# Nanobody variants against a cold-shock protein

Target, a cold-shock protein: MATGTVKWFNTTKGYGFIQPDGGGKDVFVHASAVERAGMGPLQEGQRIQFEEARDQRTGKTAASDLQAV

Starting nanobody, numbered sequentially along the chain: EVQLLESGGGEVQPGGSLRLSCAASGFTKPPPYSSWYRQAPGKQREWVSTILLSGRAYYAESVKGRFTISRDNAKNTLYLQMSSLRAEDTAVYYCATDDSEDLVGYEEEDFRYWGQGTLVTVKP

Structure prediction before any mutation:
């Protein structure tokens, strides 16, 4: 479980990025994960808890299991 | 096995409208999300629109306000209503889906299942 800050979220395209606390690469987040968490659209600057989940088929990492802080 | 079949393509005048359909079979439950892509001659395939199981829809900037994605979960069918068509919309249109819970991107590799495509030609 990591914490970060929403860097930006594009509500037209349905994705954005989270900047993790402590640095590192920004983490992709799709609206599908936001809706599965029962949250409204993410906003720039929003604090959020998340897991970095690796998609087994593609090897890409994205934010999952989102929770409000 | 999962199969996707697009239909509804054809020739249309600028400013015209078309409705594309994508019939899905082989799913035991509606997929969590479905997308439309298009490929113009000599270009890379590009993302057009995505709809989630909830009905929430997302669009590329180039089509927002002109295209509407929708789904009929009872028929396992995805639609793309295209309006105000322009010459640059000429392309083969593909439907795509995946069975993962969340999308990890809008690249071709991020979708496991693809249809064969339907051609849309907007006449000059």
């Amino acid at each position: 479980m990591a914490t970060g800050t929403v860097k930006w979220f594009n509500t037209t395209k349905g994705y954005g990025f989270i900047q993790p606390d402590g640095g590192g690469k920004d983490v992709f987040v799709h609206a599908s994960a936001v809706e599965r968490a029962g949250m409204g659209p993410l906003q720039e600057g929003q604090r959020i808890q998340f897991e970095e989940a690796r998609d087994q088929r593609t090897g890409k990492t994205a934010a999952s299991d989102l929770q409000a802080v | 096995e999962v199969q996707l079949l697009e239909s509804g393509g054809g020739e249309v005048q600028p400013g015209g409208s078309l409705r594309l359909s994508c019939a899905a079979s082989g799913f035991t439950k509606p997929p969590p999300y479905s997308s439309w892509y298009r490929q113009a001659p000599g270009k890379q395939r590009e993302w057009v629109s995505t709809i989630l199981l909830s009905g929430r829809a997302y669009y590329a900037e180039s089509v927002k306000g002109r295209f509407t994605i929708s789904r009929d979960n009872a028929k396992n069918t995805l639609y793309l209503q295209m309006s105000s068509l322009r010459a640059e919309d000429t392309a083969v249109y593909y439907c795509a889906t995946d069975d993962s819970e969340d999308l990890v991107g809008y690249e071709e590799e991020d979708f496991r299942y693809w249809g064969q495509g339907t051609l849309v030609t907007v006449k000059p």

All structures and outcomes here are computed predictions, and none rests on a measured affinity.

## Step 1: E101Y

E101Y, in the binder's CDR3, is predicted to impair binding severely. In the starting design E101 forms a salt bridge with R36 on the target's helix, and with tyrosine there the nanobody cannot be placed reliably. Trading a charge pair for a bulky neutral ring is a plausible cause. The starting design remains the current lead.

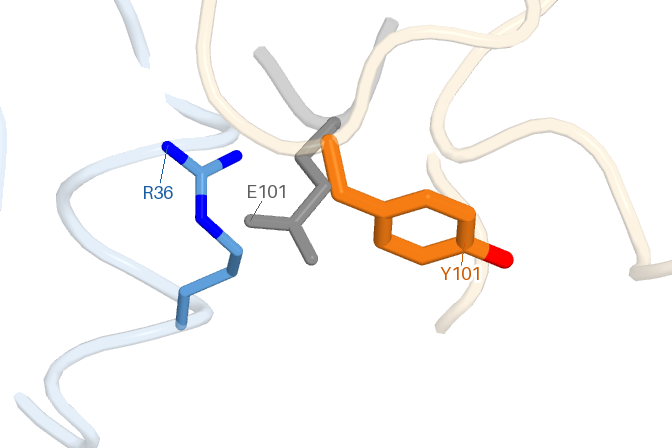
E101Y beside target R36, with the old side chain in gray, the new one in orange and the target in blue. Only one of the repeated predictions is pictured each time, with dashes for its possible hydrogen bonds; the text goes by what most predictions agree on, which may be fewer bonds.

## Step 2: Y59T

The CDR2 replacement Y59T ranks about level with the current lead and is not kept. Y59 makes a backbone-to-backbone hydrogen bond with target T12, whereas T59 only grazes that loop residue. Binder K64 also stops packing against T12, and binder R56 and Y58 lose their contacts with target E35. The contacts do not explain why these losses are tolerated.

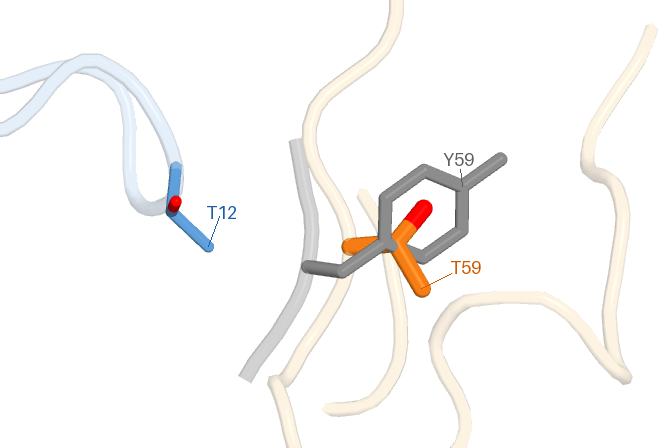
Y59T beside target T12.

## Step 3: R112D

With R112D in CDR3, the design ranks far lower. R112 rests against R57 in a target loop, and the aspartate variant has no dependable binding geometry. An acid might seem a natural partner for arginine, but CDR3 is already rich in acids, and another may disturb the loop's shape. R112 stays.

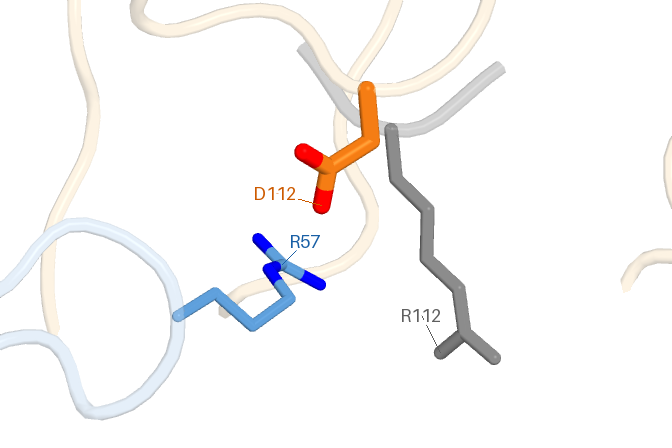
R112D beside target R57.

## Step 4: D98E

D98E, also in CDR3, is predicted to destabilize the complex greatly. D98 forms a salt bridge with target R57. Glutamate keeps the charge and adds just one methylene, yet the binder's placement becomes uncertain. This suggests that the reach of the carboxylate matters, and D98 is retained.

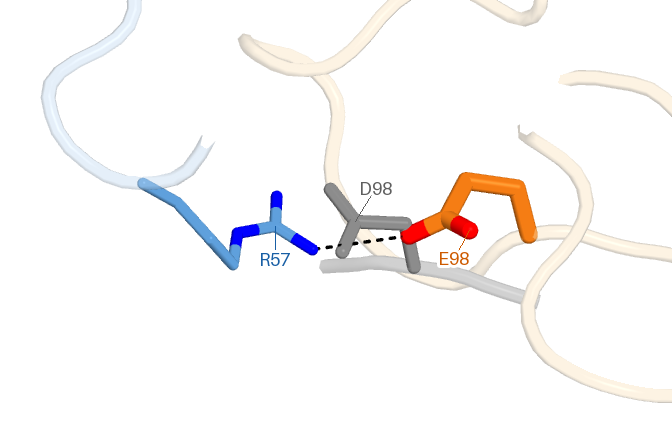
D98E with target R57.

## Step 5: V104A

The CDR3 replacement V104A ranks far below the current lead and is dropped. V104 sits against the target's strand residues D55, K60 and A62, while the alanine variant yields no trustworthy complex. Alanine lacks both branches of valine and probably leaves too much of this surface uncovered.

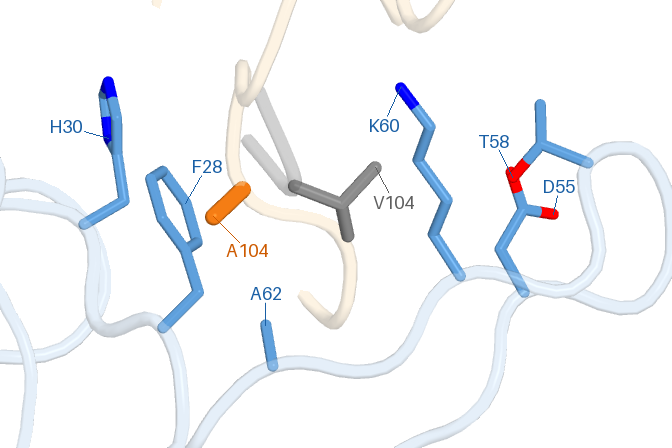
V104A among target F28, H30, D55, T58, K60 and A62.

## Step 6: L52H

In CDR2, L52H is predicted to impair binding sharply. L52 lies against S32 and E35 of the target's helix, and no clear docking arrangement emerges with histidine. A rigid, polar ring may fit this spot less readily than an aliphatic side chain. The current lead keeps L52.

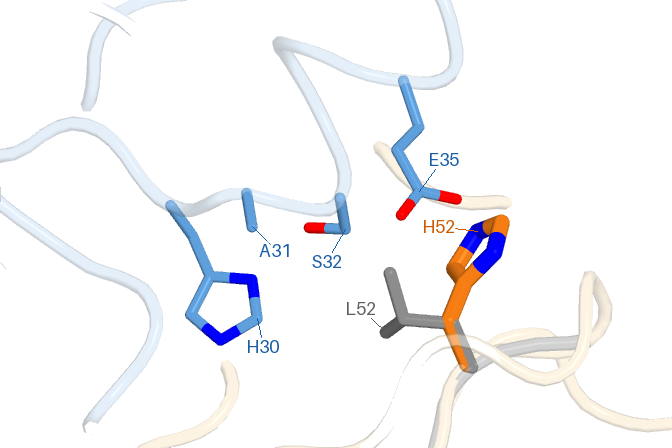
L52H, laid onto the earlier design's pose, near target H30, A31, S32 and E35.

## Step 7: V104T

V104T in CDR3 is predicted to improve binding, and the variant becomes the current lead. Where valine contacts target D55, K60 and A62, threonine packs only against K60. Elsewhere, binder L52 reaches target A31, binder D98 comes close to the like-charged target D55, and binder R56 and Y58 let go of target E35.

These shifts do not obviously add up to a gain. One reading is that threonine keeps the branched shape that alanine lacks, while its hydroxyl suits the charged surroundings better than a methyl group does.

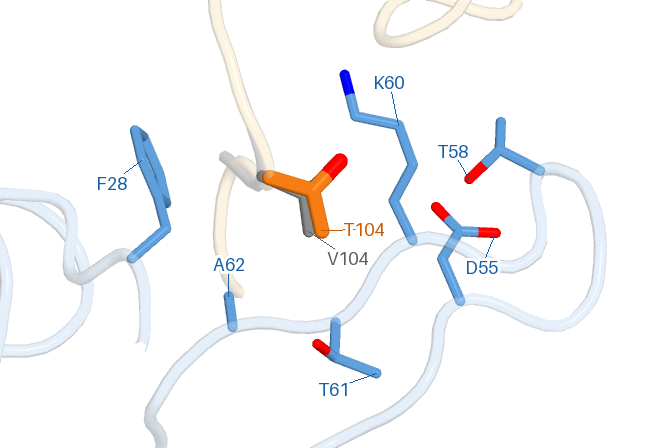
V104T among target F28, D55, T58, K60, T61 and A62.

## Step 8: Y58F

Y58F, in CDR2, ranks far lower and is not adopted. The Y58 side chain covers target T12, K13, G14 and A31, and removing its hydroxyl leaves the complex poorly defined. Its hydrogen bond to target E35 is already absent from the current lead, so the contacts do not account for a drop this large.

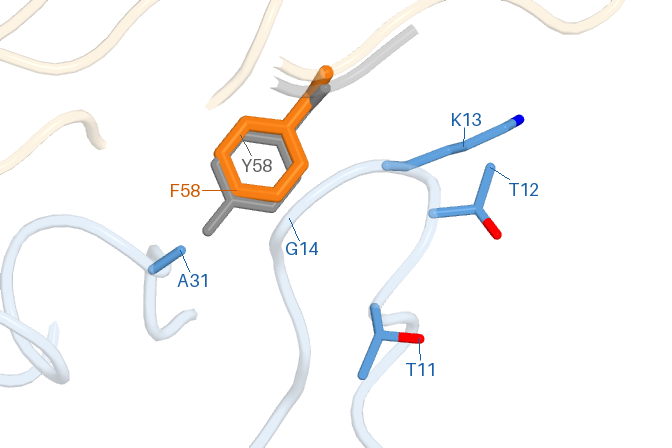
Y58F with target T11, T12, K13, G14 and A31.

## Step 9: G105F/E109Q

Together, the CDR3 replacements G105F/E109Q are predicted to destabilize the complex severely. G105 only brushes target F28 and K60. E109 packs and forms a salt bridge with K60, and makes a backbone hydrogen bond to target R57. The double variant has no reliable placement. Crowding by the new ring, loss of glycine's flexibility or loss of the charge could each be responsible, and neither replacement is kept.

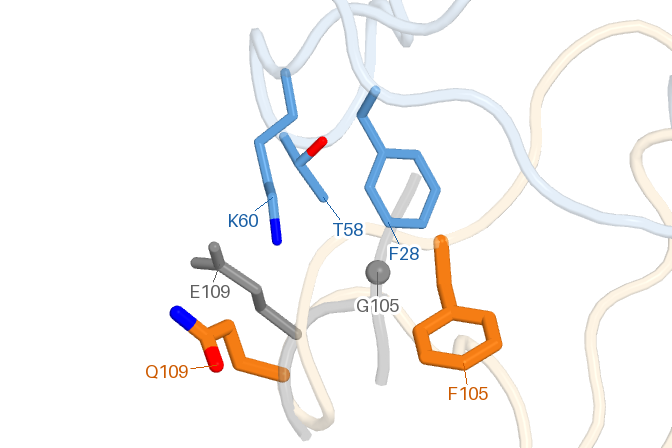
G105F/E109Q, laid onto the earlier design's pose, near target F28, T58 and K60.

## Step 10: Y58E

With Y58E in CDR2, the design ranks far beneath the current lead and is set aside. The aromatic surface that covers target T12 to G14 and A31 is gone, and no convincing bound structure results. A flexible, charged glutamate is probably a poor substitute for a flat ring against this patch.

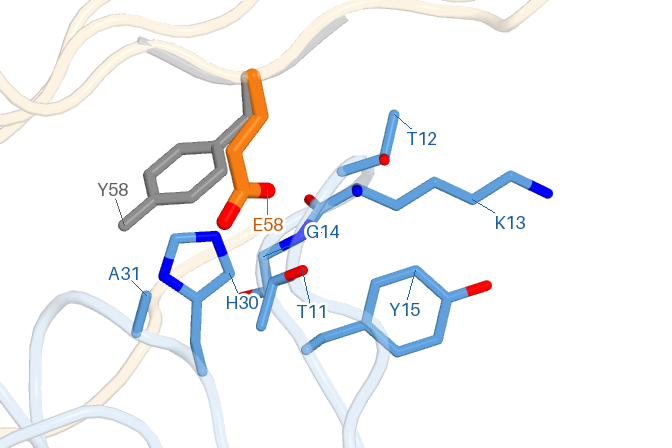
Y58E, laid onto the earlier design's pose, near target T11 to Y15, H30 and A31.

## Step 11: D102I

D102I in CDR3 is predicted to improve binding greatly and joins V104T in the current lead. D102 contacts target A33, hydrogen bonds to its backbone and forms a salt bridge with target R36. Isoleucine gives these up and settles against A53 on a target strand. Binder Y58 gains contact with target H30 and binder T104 with target T61, while binder E101 stops packing against R36.

A nonpolar contact on the strand apparently serves better than the polar ones it replaces, perhaps because a carboxylate pays heavily for shedding water at an interface.

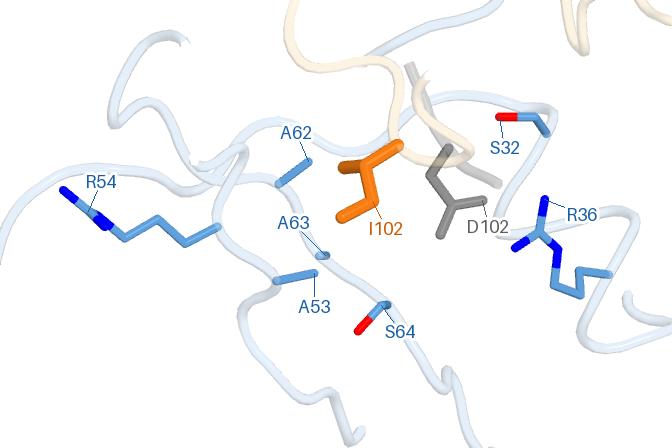
D102I among target S32, R36, A53, R54, A62, A63 and S64.

## Step 12: Y59T

Made on the lead carrying D102I/V104T, the CDR2 replacement Y59T ranks lower and is discarded. As in step 2, the backbone hydrogen bond with target T12 gives way to a glancing contact. This time binder Y58 also stops packing against T12, and binder D110 against target K60. A replacement that is neutral in one background can carry a cost in another.

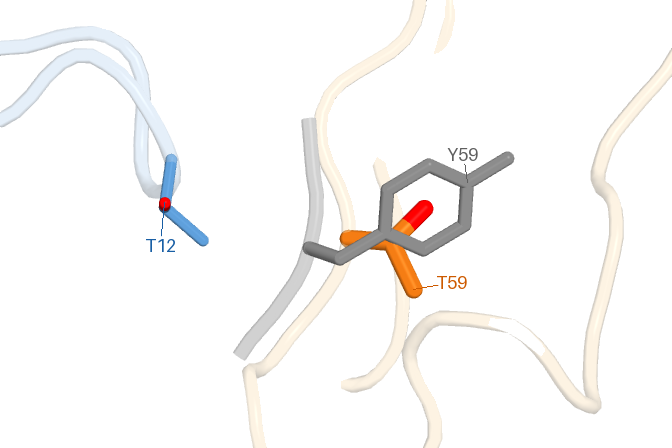
Y59T next to target T12.

## Step 13: Y59F

Y59F leaves predicted binding essentially unchanged, and the current lead keeps its tyrosine. Phenylalanine preserves the backbone-to-backbone hydrogen bond with target T12. The hydroxyl therefore looks dispensable, while the ring may help hold this stretch of CDR2 in position.

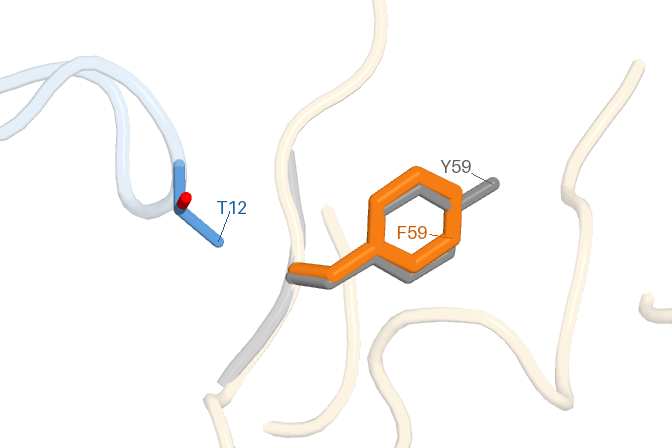
Y59F next to target T12.

## Step 14: Y59D

Y59D is predicted to destabilize the complex and is not carried forward. Like threonine, aspartate loses the backbone bond and scarcely reaches target T12, and binder Y58 again loses its packing there. Across the variants at 59, only aromatic residues keep the bond, which suggests that a side chain can support a contact made by its backbone.

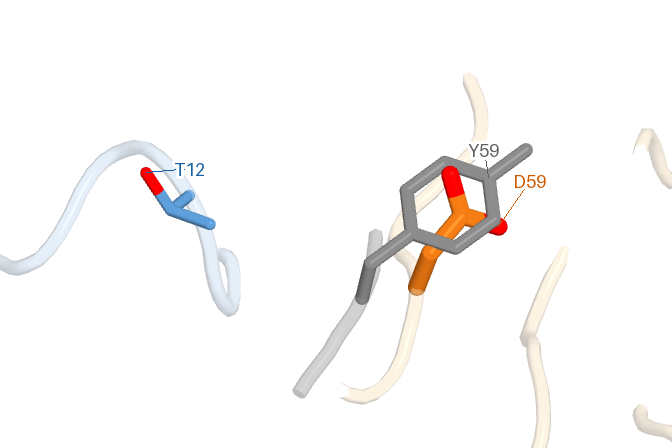
Y59D next to target T12.

## Step 15: Y58F/R112K

Y58F/R112K, pairing a CDR2 replacement with one in CDR3, ranks higher and becomes the current lead. F58 keeps the contacts with target K13, G14, H30 and A31 but gives up T12. K112 lies against target R57 as the arginine does, and binder D110 regains a backbone hydrogen bond to R57.

Y58F alone ranks far lower in step 8, so its effect seems to depend on context, whether that is K112, the intervening D102I or both. Neither replacement is tested alone on this background, so the gain belongs to the pair.

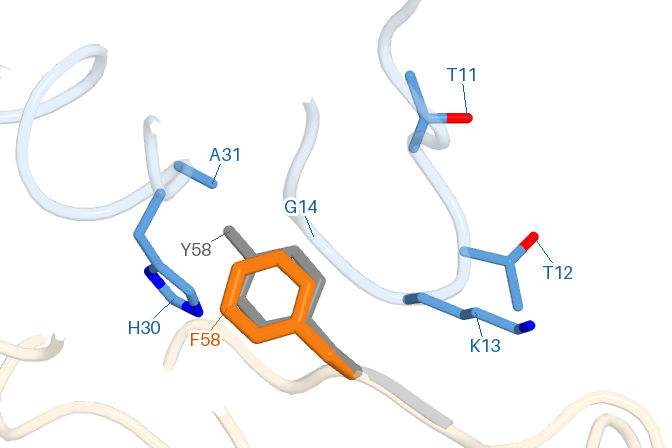
Y58F with target T11 to G14, H30 and A31.

## Step 16: F58Y/Y106I

F58Y/Y106I, in CDR2 and CDR3, is predicted to impair binding strongly, and the current lead stands. Y106 packs against target K13, Y15 and H30, and hydrogen bonds to H30 and the K13 backbone. Isoleucine keeps the packing and adds target F28, but makes neither bond. The restored Y58 trades target H30 for T11 and T12.

Binder Y59 and K64 lose their hold on T12, while binder Y33 gains target H30 and binder L52 gains target A31 and E35. The new packing apparently cannot offset the lost hydrogen bonds, though the effects of the two replacements cannot be separated.

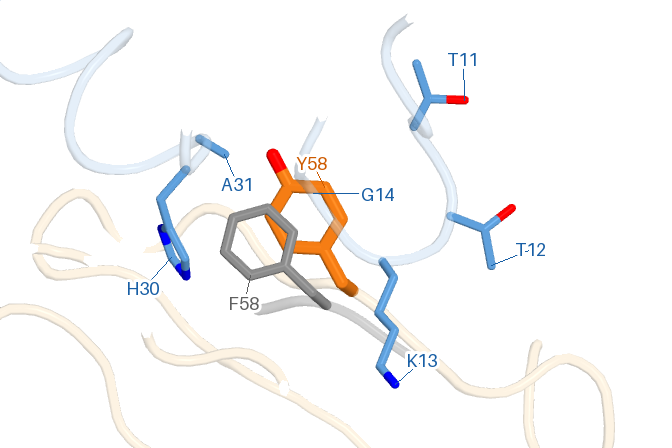
F58Y with target T11 to G14, H30 and A31.

## Step 17: I102G/Y106F

The CDR3 pair I102G/Y106F ranks far lower and is not kept. Glycine removes the side chain that meets target A53, and phenylalanine removes the hydroxyl available for bonding to target K13 and H30. The resulting complex is too uncertain to inspect, and either loss, or a floppier loop, could explain the drop.

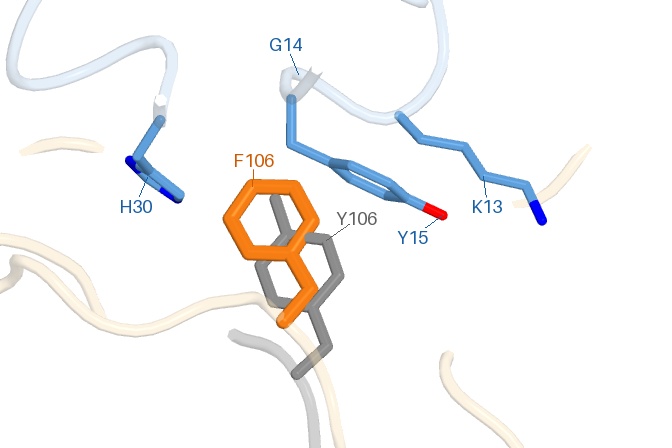
Y106F with target K13, G14, Y15 and H30.

## Step 18: F111Q

F111Q in CDR3 ranks about the same as the current lead, which keeps F111. Both side chains make only marginal contact with target R57. Tolerance of so different a residue suggests that this position contributes little to the interface.

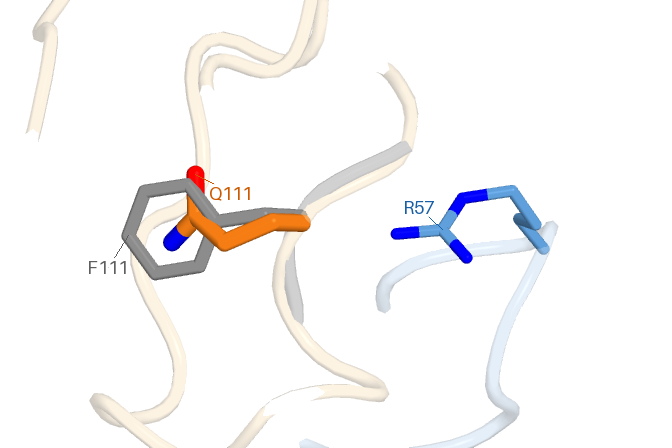
F111Q beside target R57.

## The resulting design: Y58F/D102I/V104T/R112K

The best design overall is the lead from step 15. It ranks far higher than the starting nanobody, and its interface is predicted with confidence.

Final sequence: EVQLLESGGGEVQPGGSLRLSCAASGFTKPPPYSSWYRQAPGKQREWVSTILLSGRAFYAESVKGRFTISRDNAKNTLYLQMSSLRAEDTAVYYCATDDSEILTGYEEEDFKYWGQGTLVTVKP

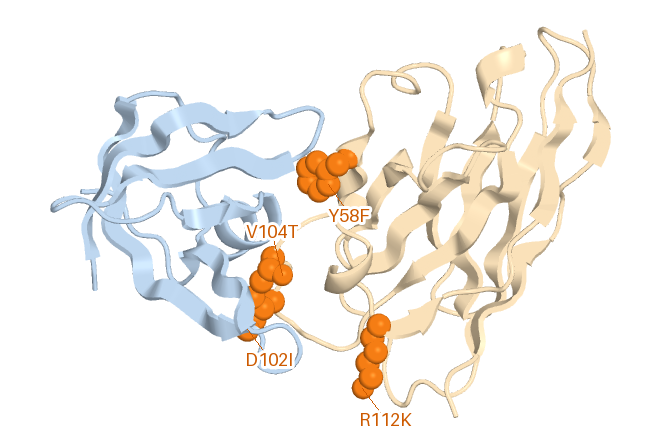
The whole final complex, with the target in pale blue, the binder in pale orange and the side chains that differ from the start as orange spheres.

## What the predictions favor against this target

Around target T12 to Y15 and H30, the predictions favor aromatic binder residues. Position 58 suits a ring, with the choice of phenylalanine or tyrosine depending on the rest of the design. Either ring at 59 preserves the backbone bond to T12. Binder Y106 combines packing with hydrogen bonds and looks worth keeping, although it is only ever changed alongside another residue. Binder W47, S54, K64 and L103 also contact the target but are untested.

Against the target's strands, the favored side chains are compact and branched: isoleucine at binder 102 meets A53, and threonine at 104 meets K60 and T61. Leucine at binder 52 is preferred to histidine beside the helix.

Target R57 and K60 are met by binder acids, namely the short aspartate at 98 together with E109 and D110. A long, basic side chain suits binder 112, while 111 appears to have room for variation.

The predictions argue against acids at binder 58 or 112, small non-aromatic residues at 59, glutamate at 98 and alanine at 104. They also disfavor the pairs G105F/E109Q, F58Y/Y106I and I102G/Y106F, as well as tyrosine at 101 in the starting background. Because Y58F and Y59T each fare differently as the design changes, any of these preferences deserves a fresh check on a new lead.